PriA site around F51: nanobody design notes

F51 is the residue that stands out on this face of the target: an exposed aromatic ring beside the short C47-P48 stretch, in a neighborhood otherwise rich in charge. Basic side chains (K27, R28, K33, K46) surround it, with the acidic E17 on a nearby strand, the greasy I30 close by, and a loop through D34 and P36 at one edge. The target is the replication restart helicase PriA from Bacteroidota, a protein that helps bacteria reload their replication machinery at stalled forks; the chain used here may be only one domain of it.

Target sequence: MNRFKDKNISIYHFEDEIFVECPKCEKRAIVTKDNPKSYRSQRTLKCPNCFHSQNGRKESFAVELNCHCSHCAAELKVNMSNVNDKKETIAVKCHNCGETENYSPRNIAQEWIFDSNGKPSDTYFGLPLWLTGNFRGNNFWAFNYDHLEYLKQYISAELREKNGRTHWTMVEKLPDWMKSGKNRDKIVKLISELERK

The binder is a nanobody, a single antibody domain that reaches its target mainly through three loops, CDR1 to CDR3. Its residues are numbered sequentially along the chain shown, not by an antibody scheme. Each design below is compared with the reference, the best-ranked design at that point. No measurement backs any of this: structures and affinity rankings alike are computed predictions.

Starting binder sequence: QVQLQESGGGLVQPGGSLRLSCTASESSVKIDSMGWYRQISGKERELVARIFFARGGTDYSDSVKGRFTITRDNTKNTVYLQMNSLKRGDTAVYYCNAYIYRDGKVLSIWGQGTQVTVSS

The first design carries the substitution Y99->D, in CDR3. Its predicted effect is strongly negative, and the reference stays as it is. In the reference, the binder's Y99 lies against the target's C47, P48 and F51, and its side chain hydrogen-bonds to the backbone of C47. With D99 the model finds no placement it trusts, so no new contacts can be read. A likely reason is that a small, charged side chain cannot replace an aromatic ring beside P48 and F51.

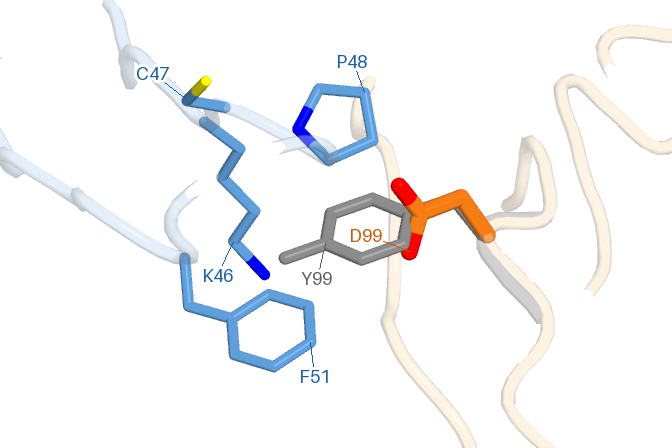
Close-up of Y99->D laid onto the reference pose, with the old side chain in gray, the new one in orange and the target's K46, C47, P48 and F51 in blue. Only one of the repeated predictions is pictured each time, with dashes for its possible hydrogen bonds; a bond that most other predictions lack is treated as absent in the text.

Next is D103->Y, further along CDR3. It is predicted to be strongly deleterious, so the reference is unchanged. D103 makes only slight contact with the target's P36, and the model offers no reliable pose for Y103. The old contact is too small to explain so large a drop; the bulk of tyrosine, or the loss of a negative charge near a basic surface, may contribute.

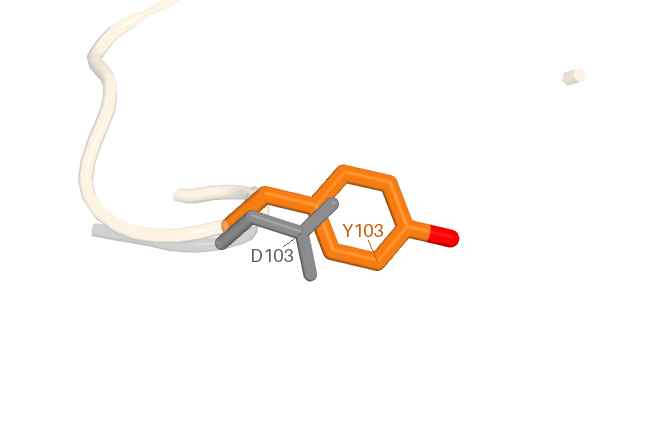
Close-up of D103->Y laid onto the reference pose, with no target residue close enough to be drawn.

D32->R moves to CDR1 and reverses a charge. Predicted affinity falls steeply, and the reference is kept. The binder's D32 forms a salt bridge with the target's R28 and also rests against I30. R32 would bring a positive charge to a positive partner, and repulsion is the probable problem. The modelled complex has no dependable pose to show where the arginine goes.

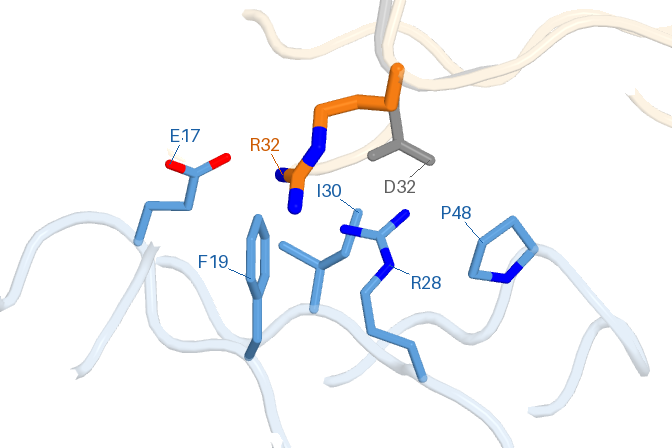
Close-up of D32->R laid onto the reference pose, with the target's E17, F19, R28, I30 and P48 drawn.

In G104->P, a CDR3 glycine becomes proline. This is computed to be highly unfavorable and is not carried forward. G104 lightly touches the target's T32, K33 and P36, and the contacts of P104 cannot be read with any confidence. Glycine is the most flexible residue and proline the most rigid, so the loop may no longer hold the shape it needs.

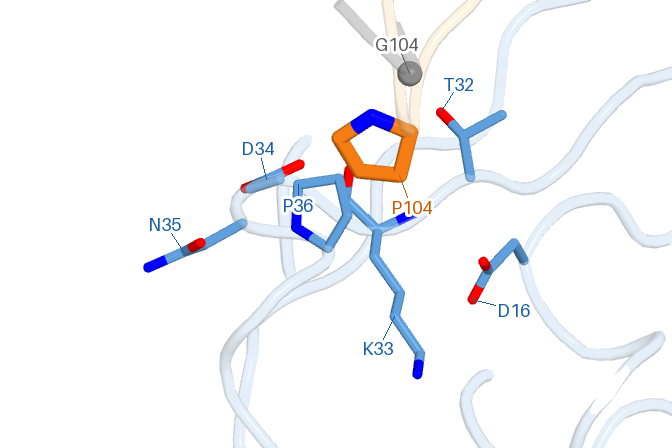
Close-up of G104->P laid onto the reference pose, with the target's D16, T32, K33, D34, N35 and P36 drawn.

The following design returns to the CDR3 aspartate with D103->R. Here too the predicted effect is negative and large, and the reference stands. As before, the residue being replaced has only a faint contact with P36, and the model does not settle on a pose for the variant. Tyrosine and arginine differ in chemistry, but both are larger than aspartate and both remove its negative charge. Either change could matter; the contacts do not decide between them.

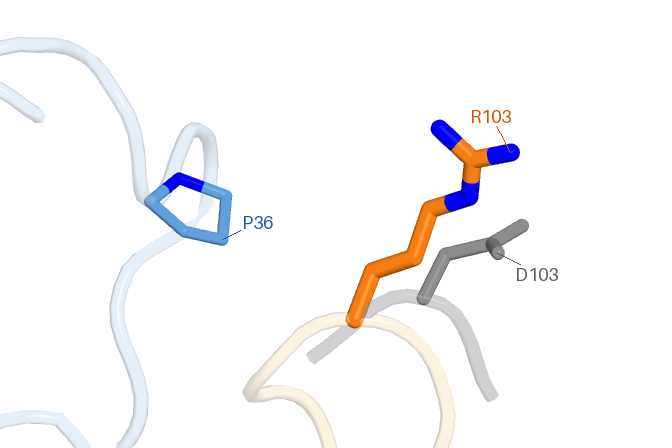
Close-up of D103->R laid onto the reference pose, with the target's P36 drawn.

F52->S trims an aromatic side chain in CDR2. Predicted affinity drops by a large margin, and F52 is retained. In the reference, F52 lies against the target's P48, a nonpolar contact between ring and proline. Serine is small and polar, so it probably cannot fill that space. No trustworthy pose emerges for the variant.

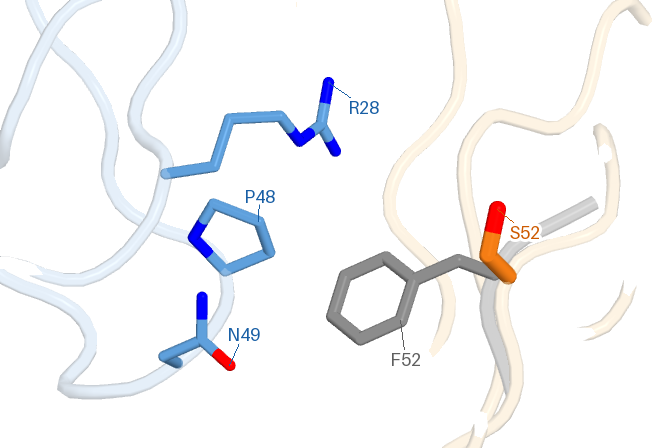
Close-up of F52->S laid onto the reference pose, with the target's R28, P48 and N49 drawn.

V106->L is a conservative substitution in CDR3, one nonpolar side chain for a slightly larger one. It is nevertheless predicted to be strongly deleterious, and the reference does not change. V106 sits against the target's I30, while its backbone hydrogen-bonds to K46. Polarity is the same in both residues, so only size and shape are left as plain suspects. Without a confident pose for L106, the cause stays open.

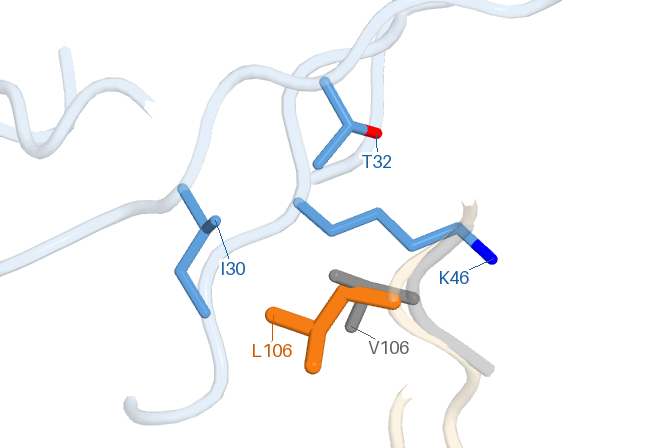
Close-up of V106->L laid onto the reference pose, with the target's I30, T32 and K46 drawn.

Y101->W exchanges one CDR3 aromatic for another. The predicted effect is negative, again by a wide margin, and Y101 remains. This tyrosine hydrogen-bonds to the target's E17 and packs against it. Tryptophan keeps an aromatic ring system but is bulkier and lacks the hydroxyl, which may be why it does not substitute well. Its own contacts are not reliably modelled.

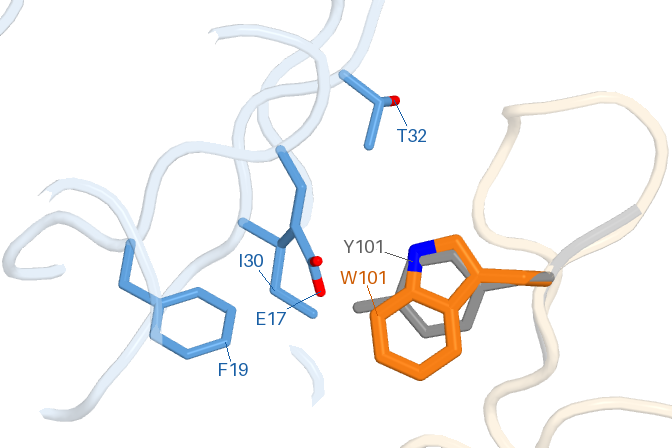
Close-up of Y101->W, with the target's E17, F19, I30 and T32 drawn.

At the same position, Y101->N takes the opposite route, to a small polar side chain. It is computed to be very unfavorable, and the reference holds. The contact at stake is the same one with E17. Asparagine can still hydrogen-bond but has no ring and less reach. Taken with the tryptophan result, this suggests that the position needs tyrosine's size and hydroxyl together, though neither variant yields a pose that could confirm it.

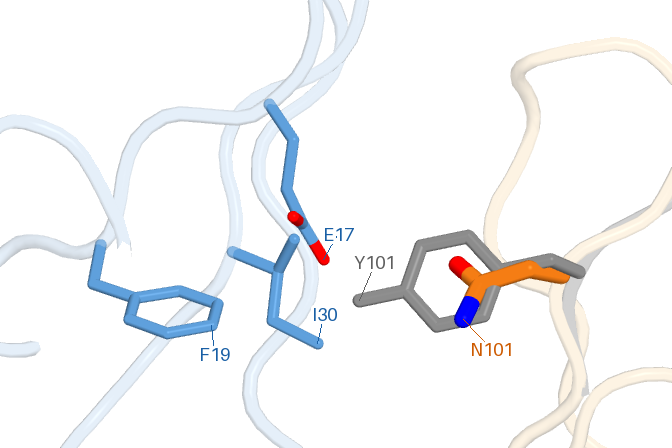
Close-up of Y101->N laid onto the reference pose, with the target's E17, F19 and I30 drawn.

L107->E places an acid in CDR3 where there was a nonpolar side chain. It is predicted to be beneficial, and the design carrying E107 becomes the reference. The contacts barely register the change: L107 only grazes the target's K46, and so does E107, with no salt bridge modelled. A negative charge near a lysine is a reasonable explanation, but the listed contacts do not prove it.

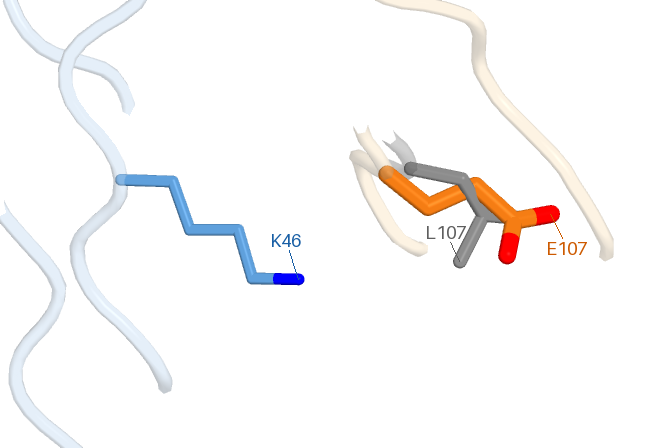
Close-up of L107->E, with the target's K46 drawn.

Y99->W, built on the E107 design, revisits the residue facing F51. Predicted affinity rises by a large margin, and W99 joins E107 in the new reference. The old tyrosine touches C47, P48 and F51 and hydrogen-bonds to the backbone of C47. The tryptophan packs on K46, P48 and F51, and its side chain hydrogen-bonds to the backbone of P48 instead. Nearby, V106 now packs on K46 but loses its backbone hydrogen bond to that residue. The larger aromatic surface probably suits this patch of proline, phenylalanine and lysine, whereas aspartate offered none.

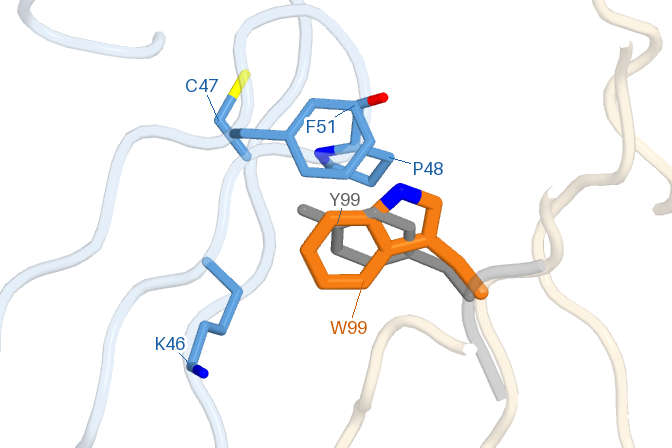
Close-up of Y99->W, with the target's K46, C47, P48 and F51 drawn.

R50->Y changes a CDR2 residue at the edge of the P48 contact. It is predicted to be deleterious, to a plain rather than drastic degree, and R50 stays. In the current reference R50 only brushes P48; Y50 keeps no steady contact with the target at all. V106 regains its backbone hydrogen bond to K46, yet that does not rescue the prediction. The loss of such a small contact explains the result only in part.

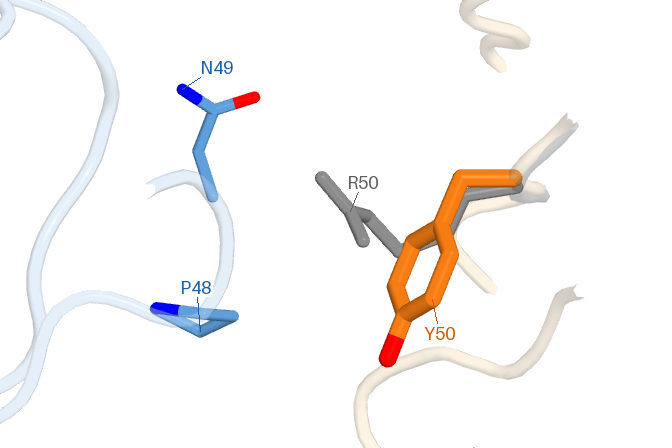
Close-up of R50->Y, with the target's P48 and N49 drawn.

D32->Q returns to CDR1, this time removing the charge without reversing it. Predicted affinity again falls sharply, and D32 is kept. The salt bridge with R28 and the packing on I30 are what the aspartate supplies. Glutamine is polar but neutral, so it cannot form that salt bridge. With arginine failing as well in the predictions, a negative charge appears to be the feature that counts, although the model gives no firm pose for Q32.

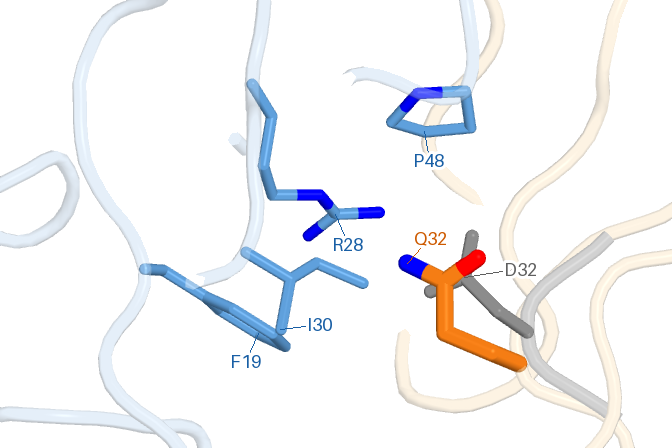
Close-up of D32->Q, with the target's F19, R28, I30 and P48 drawn.

V106->L is then repeated, now in the presence of W99 and E107. This time it is predicted to be neutral, and the reference is left alone. V106 packs on I30 and K46; L106 keeps I30, gives up the packing on K46 and gains a backbone hydrogen bond to K46. D32 loses its packing on I30. Gains and losses seem to balance. The same substitution looked very poor in the starting binder, so its predicted cost depends on the surrounding residues.

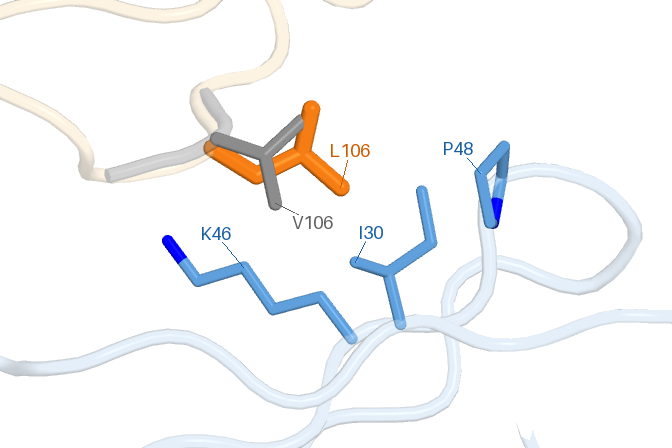
Close-up of V106->L in the later reference, with the target's I30, K46 and P48 drawn.

G104->A makes the smallest possible addition to the CDR3 glycine. No real change in affinity is predicted, and G104 remains. The glycine's light touches on T32, K33 and P36 give way to packing of A104 on P36. One methyl group appears to be accommodated here, unlike the proline tried earlier, but the backgrounds differ, so the comparison is not exact.

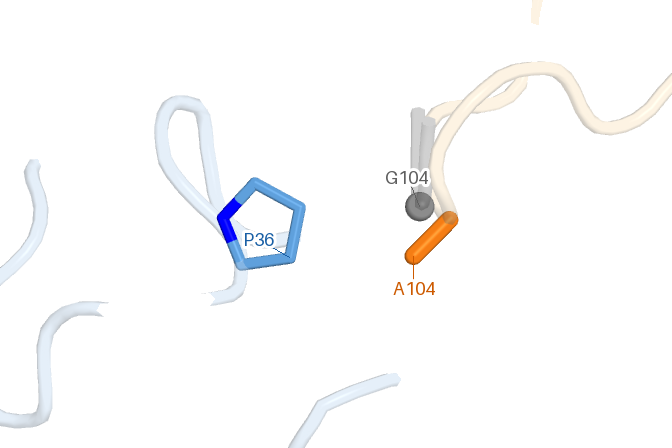
Close-up of G104->A, with the target's P36 drawn.

N97->D adds a negative charge at the base of CDR3. The predicted effect is strongly negative, and N97 is retained. N97 barely reaches the target's F51, and D97 has no steady contact. The larger change is elsewhere: the pose shifts, K30 loses its salt bridge with E17, and R55 loses both its hydrogen bond to the backbone of K197 and its packing there. A charge near an aromatic ring may be unwelcome, but why the whole pose moves is not clear from the contacts.

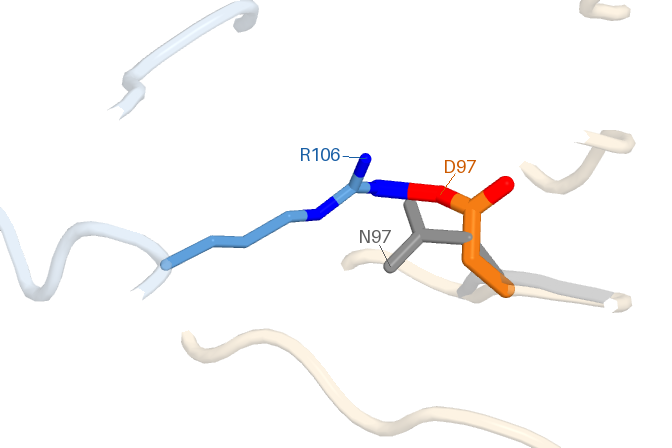
Close-up of N97->D with the old binder laid onto the new pose, and the target's R106 drawn.

R55->F replaces a CDR2 arginine with an aromatic residue. It is computed to be highly unfavorable, and the reference keeps R55. The arginine hydrogen-bonds to the backbone of K197 and packs on that residue. F55 instead packs on W141, L174, P175 and M178, in a different pose on another part of the target. Phenylalanine is nonpolar, so it plausibly favors that greasy patch over the polar contact it replaces.

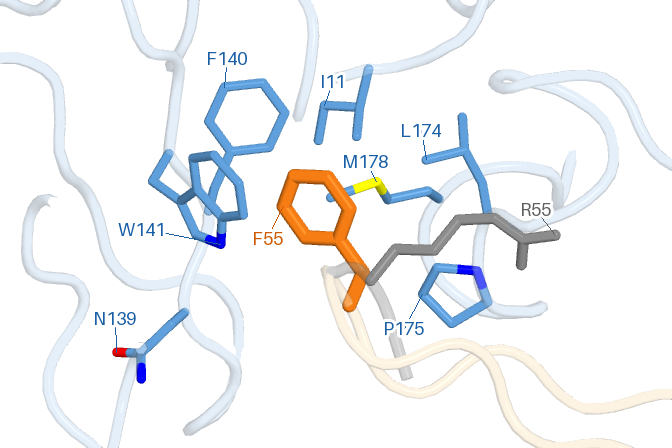
Close-up of R55->F with the old binder laid onto the new pose, and the target's I11, N139, F140, W141, L174, P175 and M178 drawn.

K105->I swaps a charged CDR3 side chain for a nonpolar one. Predicted affinity stays about level, so K105 is kept. The lysine packs on the target's D34; the isoleucine packs on D34, N35 and P36. D103 also gains packing on P36, and V106 gains packing on T32 and a backbone hydrogen bond to K46. These extra contacts bring no predicted benefit, perhaps because a positive charge near D34 is given up in exchange.

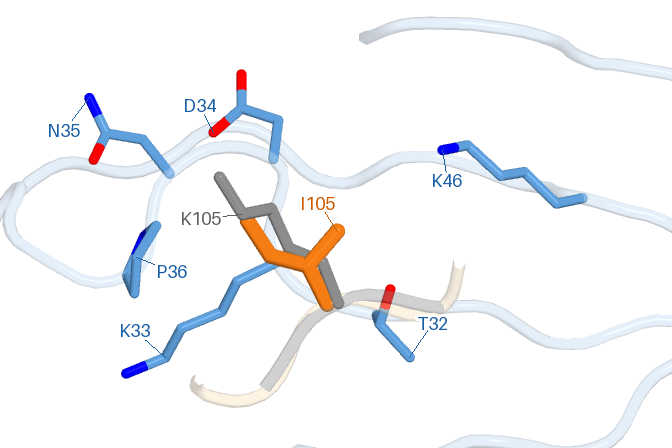
Close-up of K105->I, with the target's T32, K33, D34, N35, P36 and K46 drawn.

The best-ranked design is therefore the starting binder with two substitutions, L107->E and Y99->W. Its predicted affinity is far above that of the start, and its interface is modelled with confidence.

Final binder sequence: QVQLQESGGGLVQPGGSLRLSCTASESSVKIDSMGWYRQISGKERELVARIFFARGGTDYSDSVKGRFTITRDNTKNTVYLQMNSLKRGDTAVYYCNAWIYRDGKVESIWGQGTQVTVSS

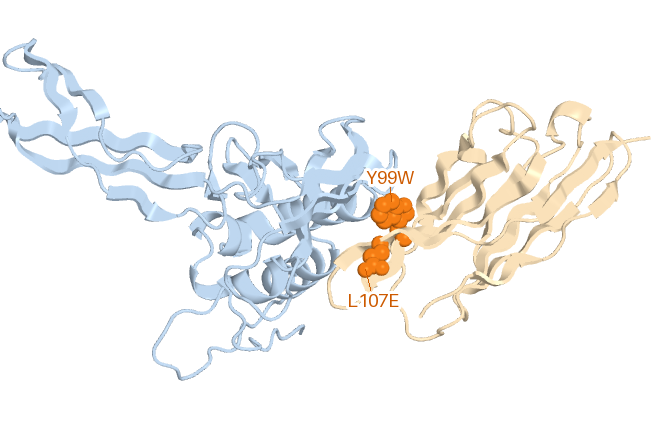
The whole final complex, with the target in pale blue, the binder in pale orange and the side chains that differ from the start as orange spheres.

What this target wants, as far as the predictions go, is a broad aromatic surface over P48 and F51, framed by well-placed charges. Position 99 carries the center: tryptophan is favored over tyrosine, and aspartate is to be avoided. The framework residues Y37 and W110 also pack on F51 and were never varied. Position 101 favors tyrosine against E17, with neither a bulkier ring nor a small amide serving in its place. Position 32 calls for an acid facing R28; neutral and basic replacements both fare badly. An acid at 107, near K46, is favored over leucine, though its contacts do not show why.

In CDR2, the predictions favor keeping F52 on P48 and R55 on K197, and, less strongly, R50. Each was tested with only one replacement, so the range of acceptable side chains is unknown. In CDR3, N97 and D103 are best left alone: their direct contacts are slight, yet every substitution tried there is costly. Position 104 seems to want a small residue, with alanine tolerated and proline not. Position 105 accepts lysine or isoleucine. At 106, valine is the safer choice, since leucine is neutral only in the background that already has W99 and E107. That last case is a general caution: a substitution's predicted value belongs to the design it was tried in, and more contacts do not guarantee a better prediction.